# Antibody Fv design against a bacterial prophage protein

Target, a bacterial prophage protein: MSDMQLIDAQCRVEQAQALLSIWLEGTKASERDMQLICALISLLQDVPETIKTADEELADYVLRAHREKRQ

Starting Fv, with heavy (HC) and light (LC) chains each numbered sequentially: VH: EVQLVESGGGLVQPGGSLRLSCAASGFTFSDYAMVWVRQAPGKGLEWVAFIMLSGRVKYYADTMKGRFTISRDNSKNTLYLQMNSLRAEDTAVYYCTRTDIWRSSFDVWGQGTLVTVSS VL: DIQMTQSPSSLSASVGDRVTITCSASSSIVLRYWYQQKPGKSPKPWIYRTSRLASGVPSRFSGSGSGTDFTLTISSLQPEDFATYYCQHTDFPKWTFGQGTKVEIK

Backbone model:
């Protein structure tokens, strides 16, 4: 695939989020590592939802444009 | 139906202790981080404490400085707040709420339990 | 730590009025949430991600903003809208609320 679809990008971020959750709950993380993981969690908050919303809005736009041409 | 129900509030003297409980139902409790938020009478909302899914990782607002301990028992679907060395300024309604840490919002709240600290 | 300041702290308005309340952050943020709270009740999620209405929120509500400044607007105030509104930000693992804006009956 030459281009990544929005659903694929969403899934990659969700996978990163899952890894961050596992890392945060890890037994031996240092205080510095905990702070860095929290910063990454903050950076990725709402990103999958934003991608999902954008994908749905683009689909709706394409369908409306198609219907308007038929009129 | 998703529900959170707090209990354990009451009247206590300064320096006393209380343990608040929050019973969860209608969702997989161990999939959510949990939070305590309080509201003094006539005042705004204040975050108190946060606990991750397994209960091992905990964070507190600076003003709680070792007086409060958040905990959870995932086998009982229950969140706890142990409050020690209570002061008059701890008088508030205490809410439990859940969060999906990836959305960072509090989507389900309990009805609250009142803690009154006075002599 | 990011400070959230709401303005005004309170306002009085009549049914049918257009109401705008603001939330200002001490530095640029991306995510904003609003809650509605009626007296004696717990807060309810109202607006997500700056502009998305929570389930069951009437379309007369809207949210907007970017950077440091965000607004909640009620296009035509209804009796059930008299409440206190809170903005909220998370800098994980810390949560910060604005001090609240109370919307009262004139």
């Amino acid at each position: 695939m030459s281009d990544m679809q929005l659903i694929d990008a969403q899934c990659r971020v969700e996978q990163a989020q899952a890894l961050l959750s596992i890392w945060l709950e890890g037994t031996k993380a240092s205080e510095r590592d905990m702070q860095l993981i929290c910063a990454l969690i903050s950076l990725l908050q709402d990103v999958p939802e934003t991608i999902k919303t954008a994908d749905e809005e683009l689909a709706d736009y394409v369908l409306r444009a198609h219907r308007e041409k038929r009129q | 139906e998703v529900q959170l129900v707090e209990s354990g509030g009451g009247l206590v003297q300064p320096g006393g202790s209380l343990r608040l409980s929050c019973a969860a139902s209608g969702f997989t409790f161990s999939d959510y981080a949990m939070v305590w938020v309080r509201q003094a009478p006539g005042k705004g909302l204040e975050w108190v404490a946060f606990i991750m899914l397994s209960g091992r990782v905990k964070y507190y607002a600076d003003t709680m400085k070792g007086r409060f301990t958040i905990s959870r028992d995932n086998s009982k679907n229950t969140l706890y707040l142990q409050m020690n060395s209570l002061r008059a300024e701890d008088t508030a309604v205490y809410y439990c709420t859940r969060t999906d840490i990836w959305r960072s919002s509090f989507d389900v709240w309990g009805q609250g339990t009142l803690v009154t600290v006075s002599s | 730590d990011i400070q959230m300041t709401q303005s005004p702290s309170s306002l009085s308005a009549s049914v049918g009025d257009r109401v705008t309340i603001t939330c200002s952050a001490s530095s640029s943020i991306v995510l904003r949430y609003w809650y509605q709270q009626k007296p004696g009740k717990s807060p309810k999620p109202w607006i997500y991600r700056t502009s998305r209405l929570a389930s069951g929120v009437p379309s007369r509500f809207s949210g907007s903003g970017s950077g440091t400044d965000f607004t909640l607007t009620i296009s035509s105030l209804q009796p059930e809208d008299f409440a206190t509104y809170y903005c909220q930000h998370t800098d994980f693992p810390k949560w910060t609320f604005g001090q609240g804006t109370k919307v009262e009956i004139k």

All structures and binding changes here are computed predictions, not measurements.

## The HC loops

Problem: In CDR-H3, HC I101 rests against target I41 and hydrogen-bonds through its backbone to target Q45, which HC S104 only grazes. What do the swaps I101M and S104Y do together?

Solution: The predicted effect is strongly negative. The model cannot place the antibody reliably, so new contacts are unknown. A flexible methionine or bulky tyrosine may fit poorly here, but their effects cannot be separated.

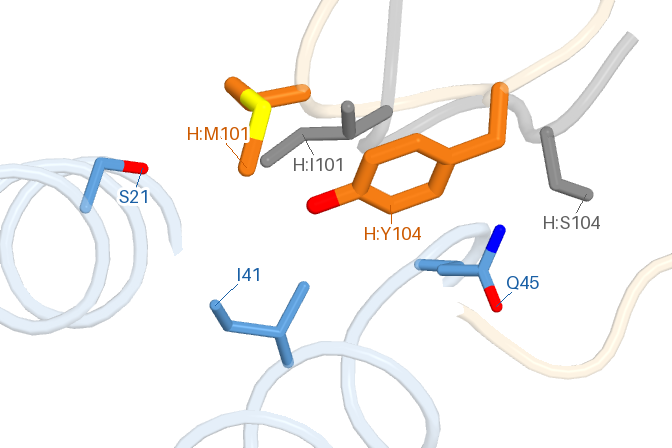
HC I101M and S104Y with target S21, I41 and Q45; old side chains are gray, new ones orange and target residues blue. Throughout, dashed lines are the polar contacts of just the one model drawn; the text goes by what most predictions agree on, which may be fewer bonds.

Problem: HC M52, in CDR-H2, lies against target L24 and E25. How does M52F fare?

Solution: It is expected to be a stronger binder and becomes the best design so far. F52 touches the same residues, and its rigid ring may cover them better. HC W102 gains a hydrogen bond to target S21 and contact with Q45, while HC L53 loses its backbone bond to target E25.

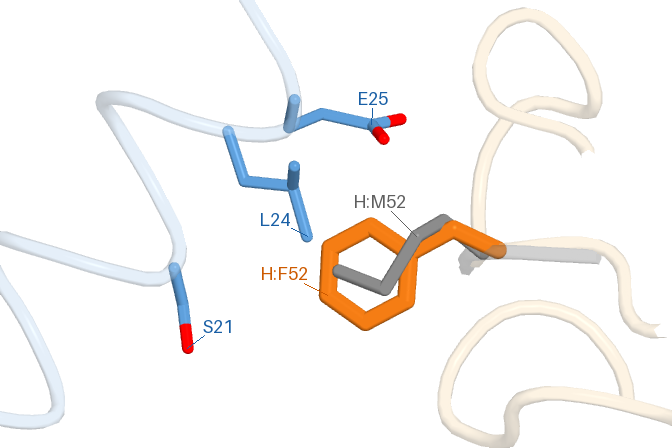
HC M52F with target S21, L24 and E25.

## CDR-L3 and CDR-H2, with a site in CDR-H3

Problem: LC D91, in CDR-L3, hydrogen-bonds to target S42. What follows from D91T?

Solution: The design scores level with the best so far, and the swap is not kept. Threonine only brushes S42, suggesting that the bond contributes little.

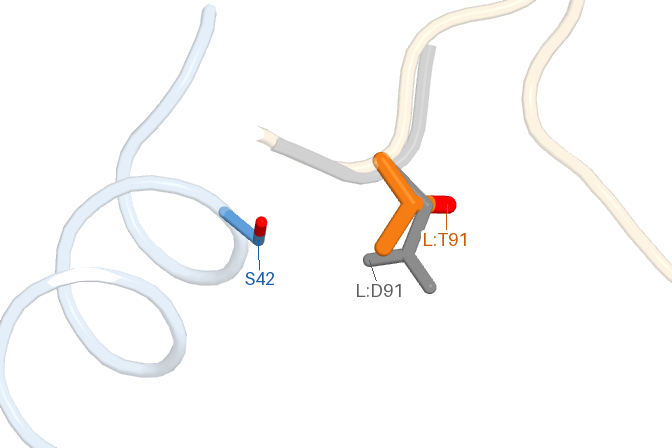
LC D91T with target S42.

Problem: HC Y59, in CDR-H2, leans on target C38, and HC R103, in CDR-H3, forms a salt bridge with target E49. What happens with Y59Q plus R103E?

Solution: The design is a much poorer predicted binder and is dropped. Neither new residue stays in contact, and LC R49 loses its hydrogen bond to target T53. Placing a negative charge near E49 could be costly, as could removing the aromatic ring.

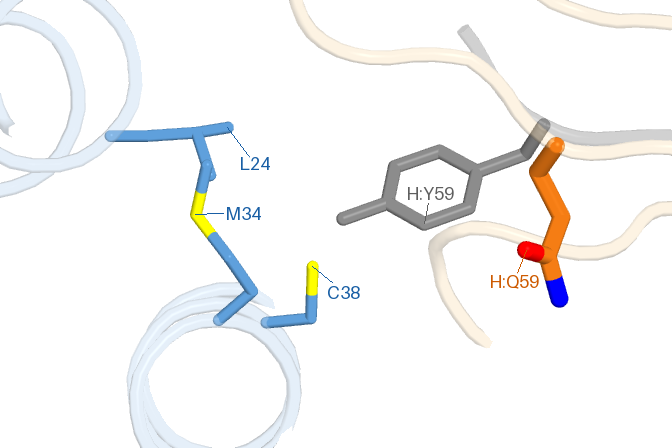
HC Y59Q with target L24, M34 and C38.

Problem: LC T90, in CDR-L3, grazes target Q45. Does T90V change the prediction?

Solution: The predicted effect is neutral, and T90 stays. The similarly sized valine remains at the fringe of Q45. LC D91 loses its bond to target S42, again with no evident cost.

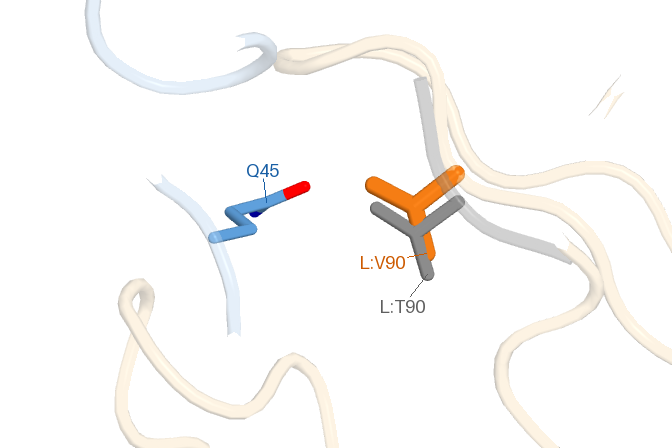
LC T90V with target Q45.

Problem: HC V57, in CDR-H2, touches target L24, and LC D91 bonds to target S42. How do HC V57L and LC D91L fare together?

Solution: This design is less likely to bind, by the model, and is set aside. L57 reaches target M34 as well as L24, while L91 hardly meets S42. HC Y59 loses target C38 and HC R103 loses its salt bridge, so one or both leucines may shift the fit.

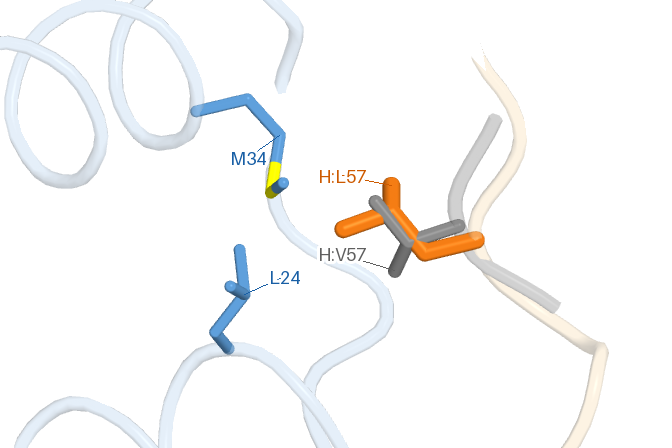
HC V57L with target L24 and M34.

## The LC loops and CDR-H2

Problem: HC F52 covers target L24 and E25. LC R49, in CDR-L2, lies along target D46 and E49 and hydrogen-bonds to T53. What comes of HC F52L with LC R49K?

Solution: The pair scores below the best design so far and is not kept. L52 retains its partners, while K49 keeps D46, leaves E49 and bonds to target T50 instead of T53. HC L53 regains its backbone bond to target E25, but HC I101 loses target I41. Both the ring and arginine's broad charged tip may fit better than their replacements.

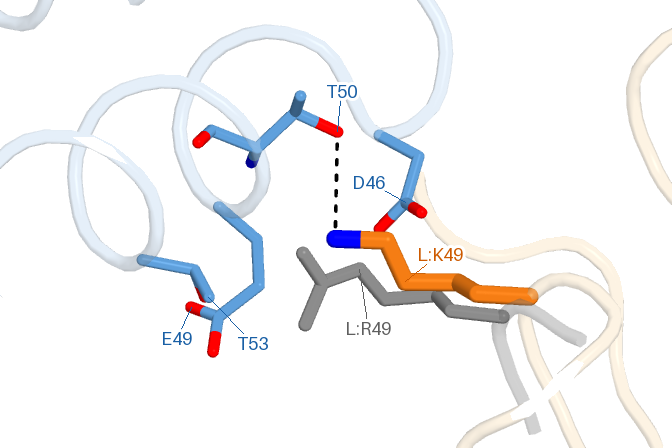
LC R49K with target D46, E49, T50 and T53.

Problem: LC Y33, in CDR-L1, hydrogen-bonds to target D46. What does removing its hydroxyl with Y33F do?

Solution: Predicted binding is essentially unchanged, and Y33 stays. F33 has no lasting contact with the target, so the bond appears dispensable, perhaps because other residues also engage D46.

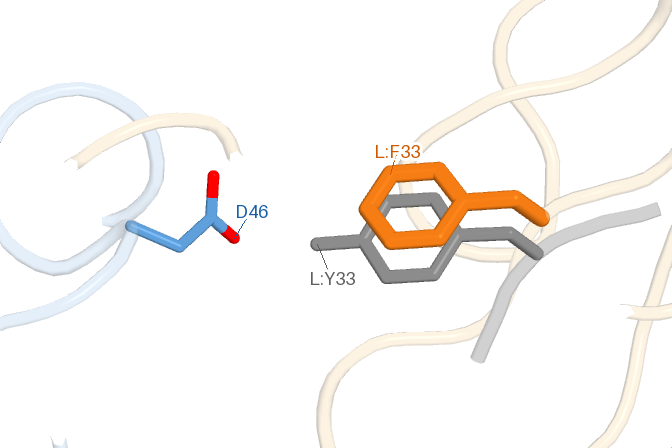
LC Y33F with target D46.

Problem: HC L53, in CDR-H2, skims target E25, and LC P93, in CDR-L3, sits against target C38. What is the effect of HC L53F plus LC P93Q?

Solution: The design is expected to be a far weaker binder and is discarded. No dependable binding arrangement emerges. Proline may hold CDR-L3 in shape, though the added bulk at HC 53 could also be responsible.

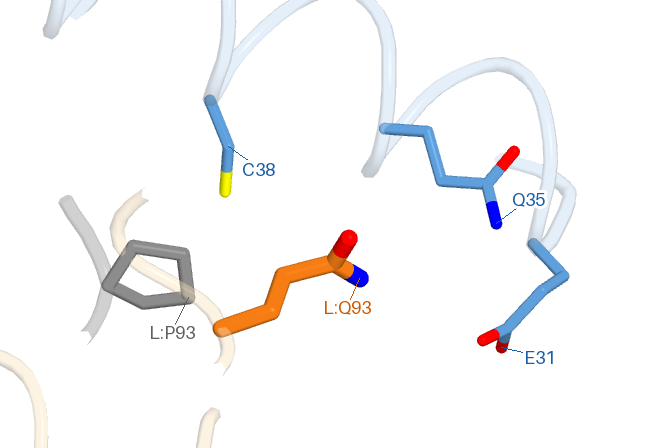
LC P93Q with target E31, Q35 and C38.

Problem: HC V57 touches target L24. How does V57L fare alone?

Solution: It is a poorer predicted binder, so valine stays. Leucine again adds contact with target M34, and the contacts do not explain the decline. Compact, β-branched valine may suit the loop better, and this swap could account for the earlier loss alongside LC D91L.

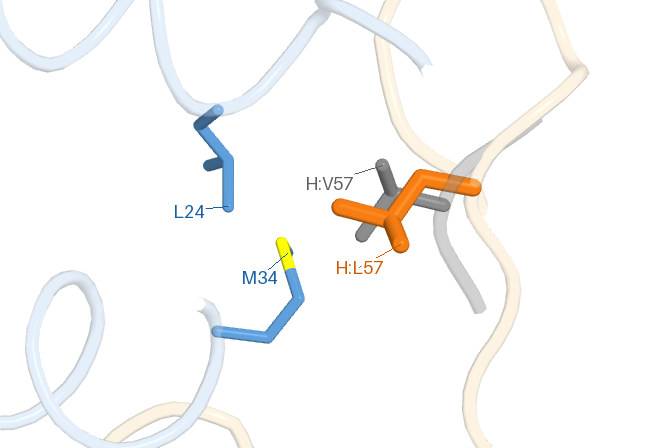
HC V57L with target L24 and M34.

## CDR-H3 and CDR-H2

Problem: In the best design so far, HC S104 hydrogen-bonds to target Q45. What does S104W do?

Solution: The design scores far below the best so far and is dropped. W104 lies against target I41 and Q45, and LC R49 gains target T50. However, HC I101 loses its hold on I41 and Q45, and HC W102 loses target L20. The large ring probably displaces its neighbors, which would also fit the earlier result involving S104Y.

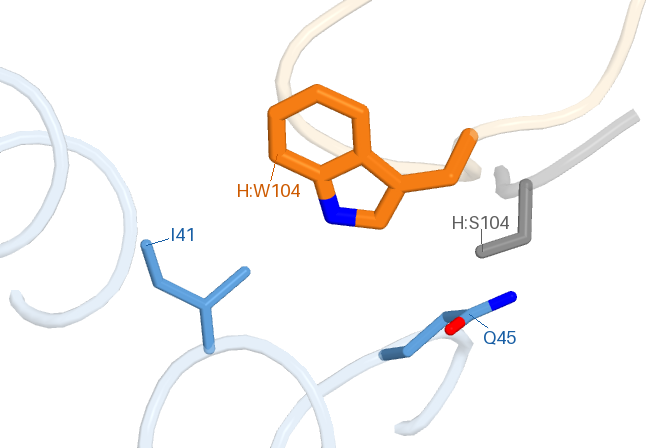
HC S104W with target I41 and Q45.

Problem: HC R56, in CDR-H2, hydrogen-bonds to the backbone of target E25. How does R56K compare?

Solution: It is about as likely to bind, by the model, and R56 stays. Lysine keeps the positive charge but only glances off E25, so that bond seems to matter little.

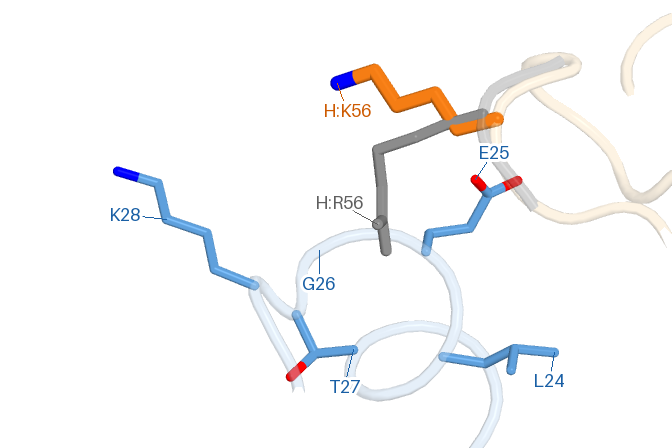
HC R56K with target L24, E25 and T27.

Problem: HC F106, in CDR-H3, makes no persistent contact with the target. What happens with F106E?

Solution: The predicted effect is positive, making this the best design so far. E106 does not engage the target either. HC S104 trades its bond to target Q45 for backbone and side-chain bonds to D46, while LC L31 loses contact with both. The swap probably acts indirectly, by repositioning CDR-H3.

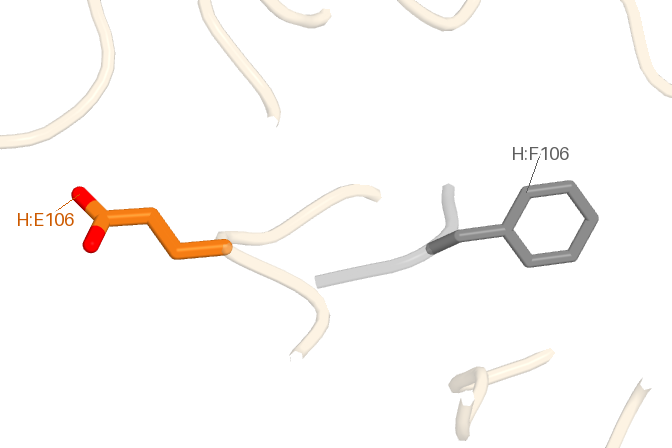
HC F106E, with the old binder laid onto the new pose and no target residue near enough to draw.

Problem: HC L53 skims target E25. HC W102, in CDR-H3, contacts target Q17, L20, I41 and L44, hydrogen-bonds to S21 and pairs backbones with D46. What do L53H and W102H do together?

Solution: The design is a better predicted binder and becomes the best so far. H53 remains peripheral. H102 gives up L20 and L44, keeps the other contacts and adds a hydrogen bond to the backbone of Q17. LC R32 gains target Q45, and HC R56 loses a bond to the backbone of target L24. A smaller polar ring may suit this partly polar site, but neither swap is tested alone.

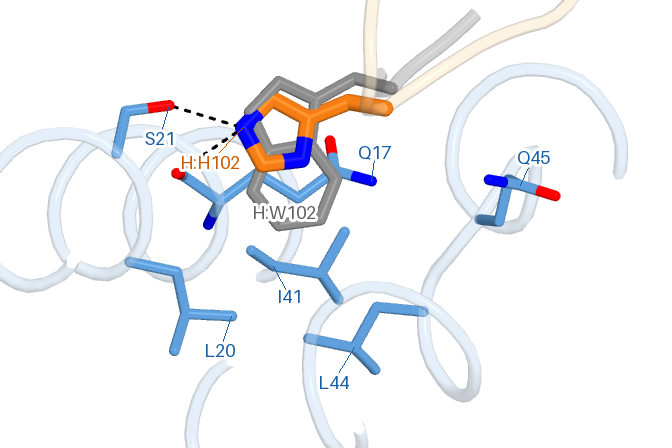
HC W102H with target Q17, L20, S21, I41 and L44.

Problem: HC I101 still holds target I41 and Q45, while HC R103 now only brushes target D46. What follows from I101W plus R103H?

Solution: The design is much less likely to bind, by the model, and is not kept. W101 spreads across target Q17, S21 and I41, and H103 bonds to Q45 and D46. Despite further gains by HC H53, LC T90 and LC F92, HC H102 loses its bonds to the Q17 and D46 backbones, and HC S104 loses its backbone bond to D46. Tryptophan may crowd the loop, though R103H could contribute.

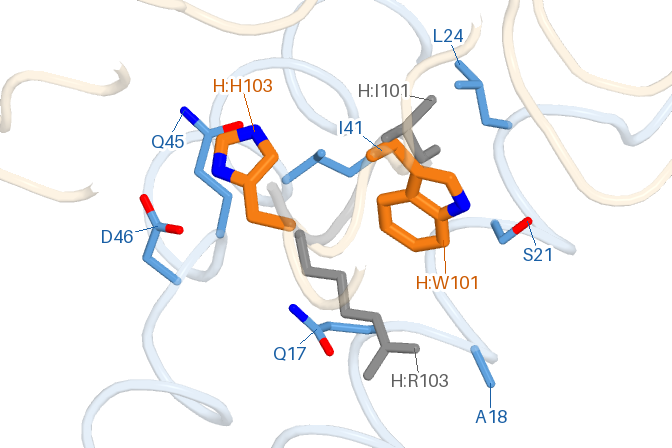
HC I101W and R103H with target Q17, S21, I41, Q45 and D46.

## The whole interface

The best design overall carries HC M52F, L53H, W102H and F106E. It is expected to be a far stronger binder than the start, and the model is confident in its interface.

Final sequence: VH: EVQLVESGGGLVQPGGSLRLSCAASGFTFSDYAMVWVRQAPGKGLEWVAFIFHSGRVKYYADTMKGRFTISRDNSKNTLYLQMNSLRAEDTAVYYCTRTDIHRSSEDVWGQGTLVTVSS VL: DIQMTQSPSSLSASVGDRVTITCSASSSIVLRYWYQQKPGKSPKPWIYRTSRLASGVPSRFSGSGSGTDFTLTISSLQPEDFATYYCQHTDFPKWTFGQGTKVEIK

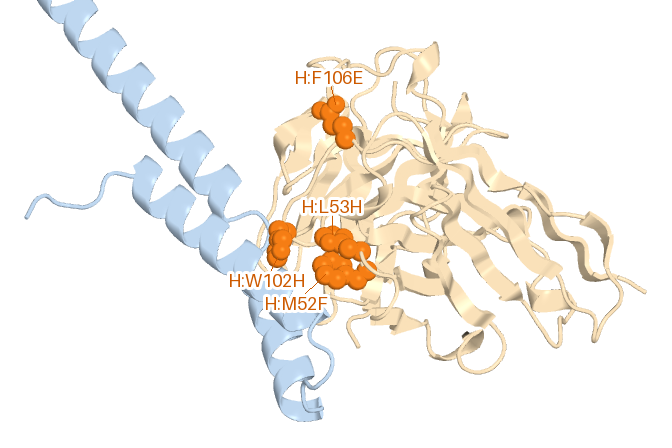
The final complex, with the target pale blue, the binder pale orange and side chains that differ from the start as orange spheres.

The predictions favor nonpolar cover over target L24, C38 and I41: an aromatic ring at HC 52, compact valine at HC 57, and the retained HC I101 and LC F92. Around this patch they favor hydrogen bonding, from HC S54 to target E25, from HC H102 to target Q17, S21 and D46, and from a small HC S104 to D46. The retained LC R49 offers positive charge beside target D46 and E49. Away from the target, glutamate is preferred to phenylalanine at HC 106.

The model disfavors leucine at HC 57 and a large ring at HC 104. Replacing HC I101, Y59, R103, LC R49 or LC P93 calls for caution, although these were changed only in pairs. LC Y33, T90, D91 and HC R56 tolerate modest swaps without gain. Above all, the predictions favor preserving CDR-H3's backbone bonds to target Q45 and D46 over adding bulk to reach more of the surface.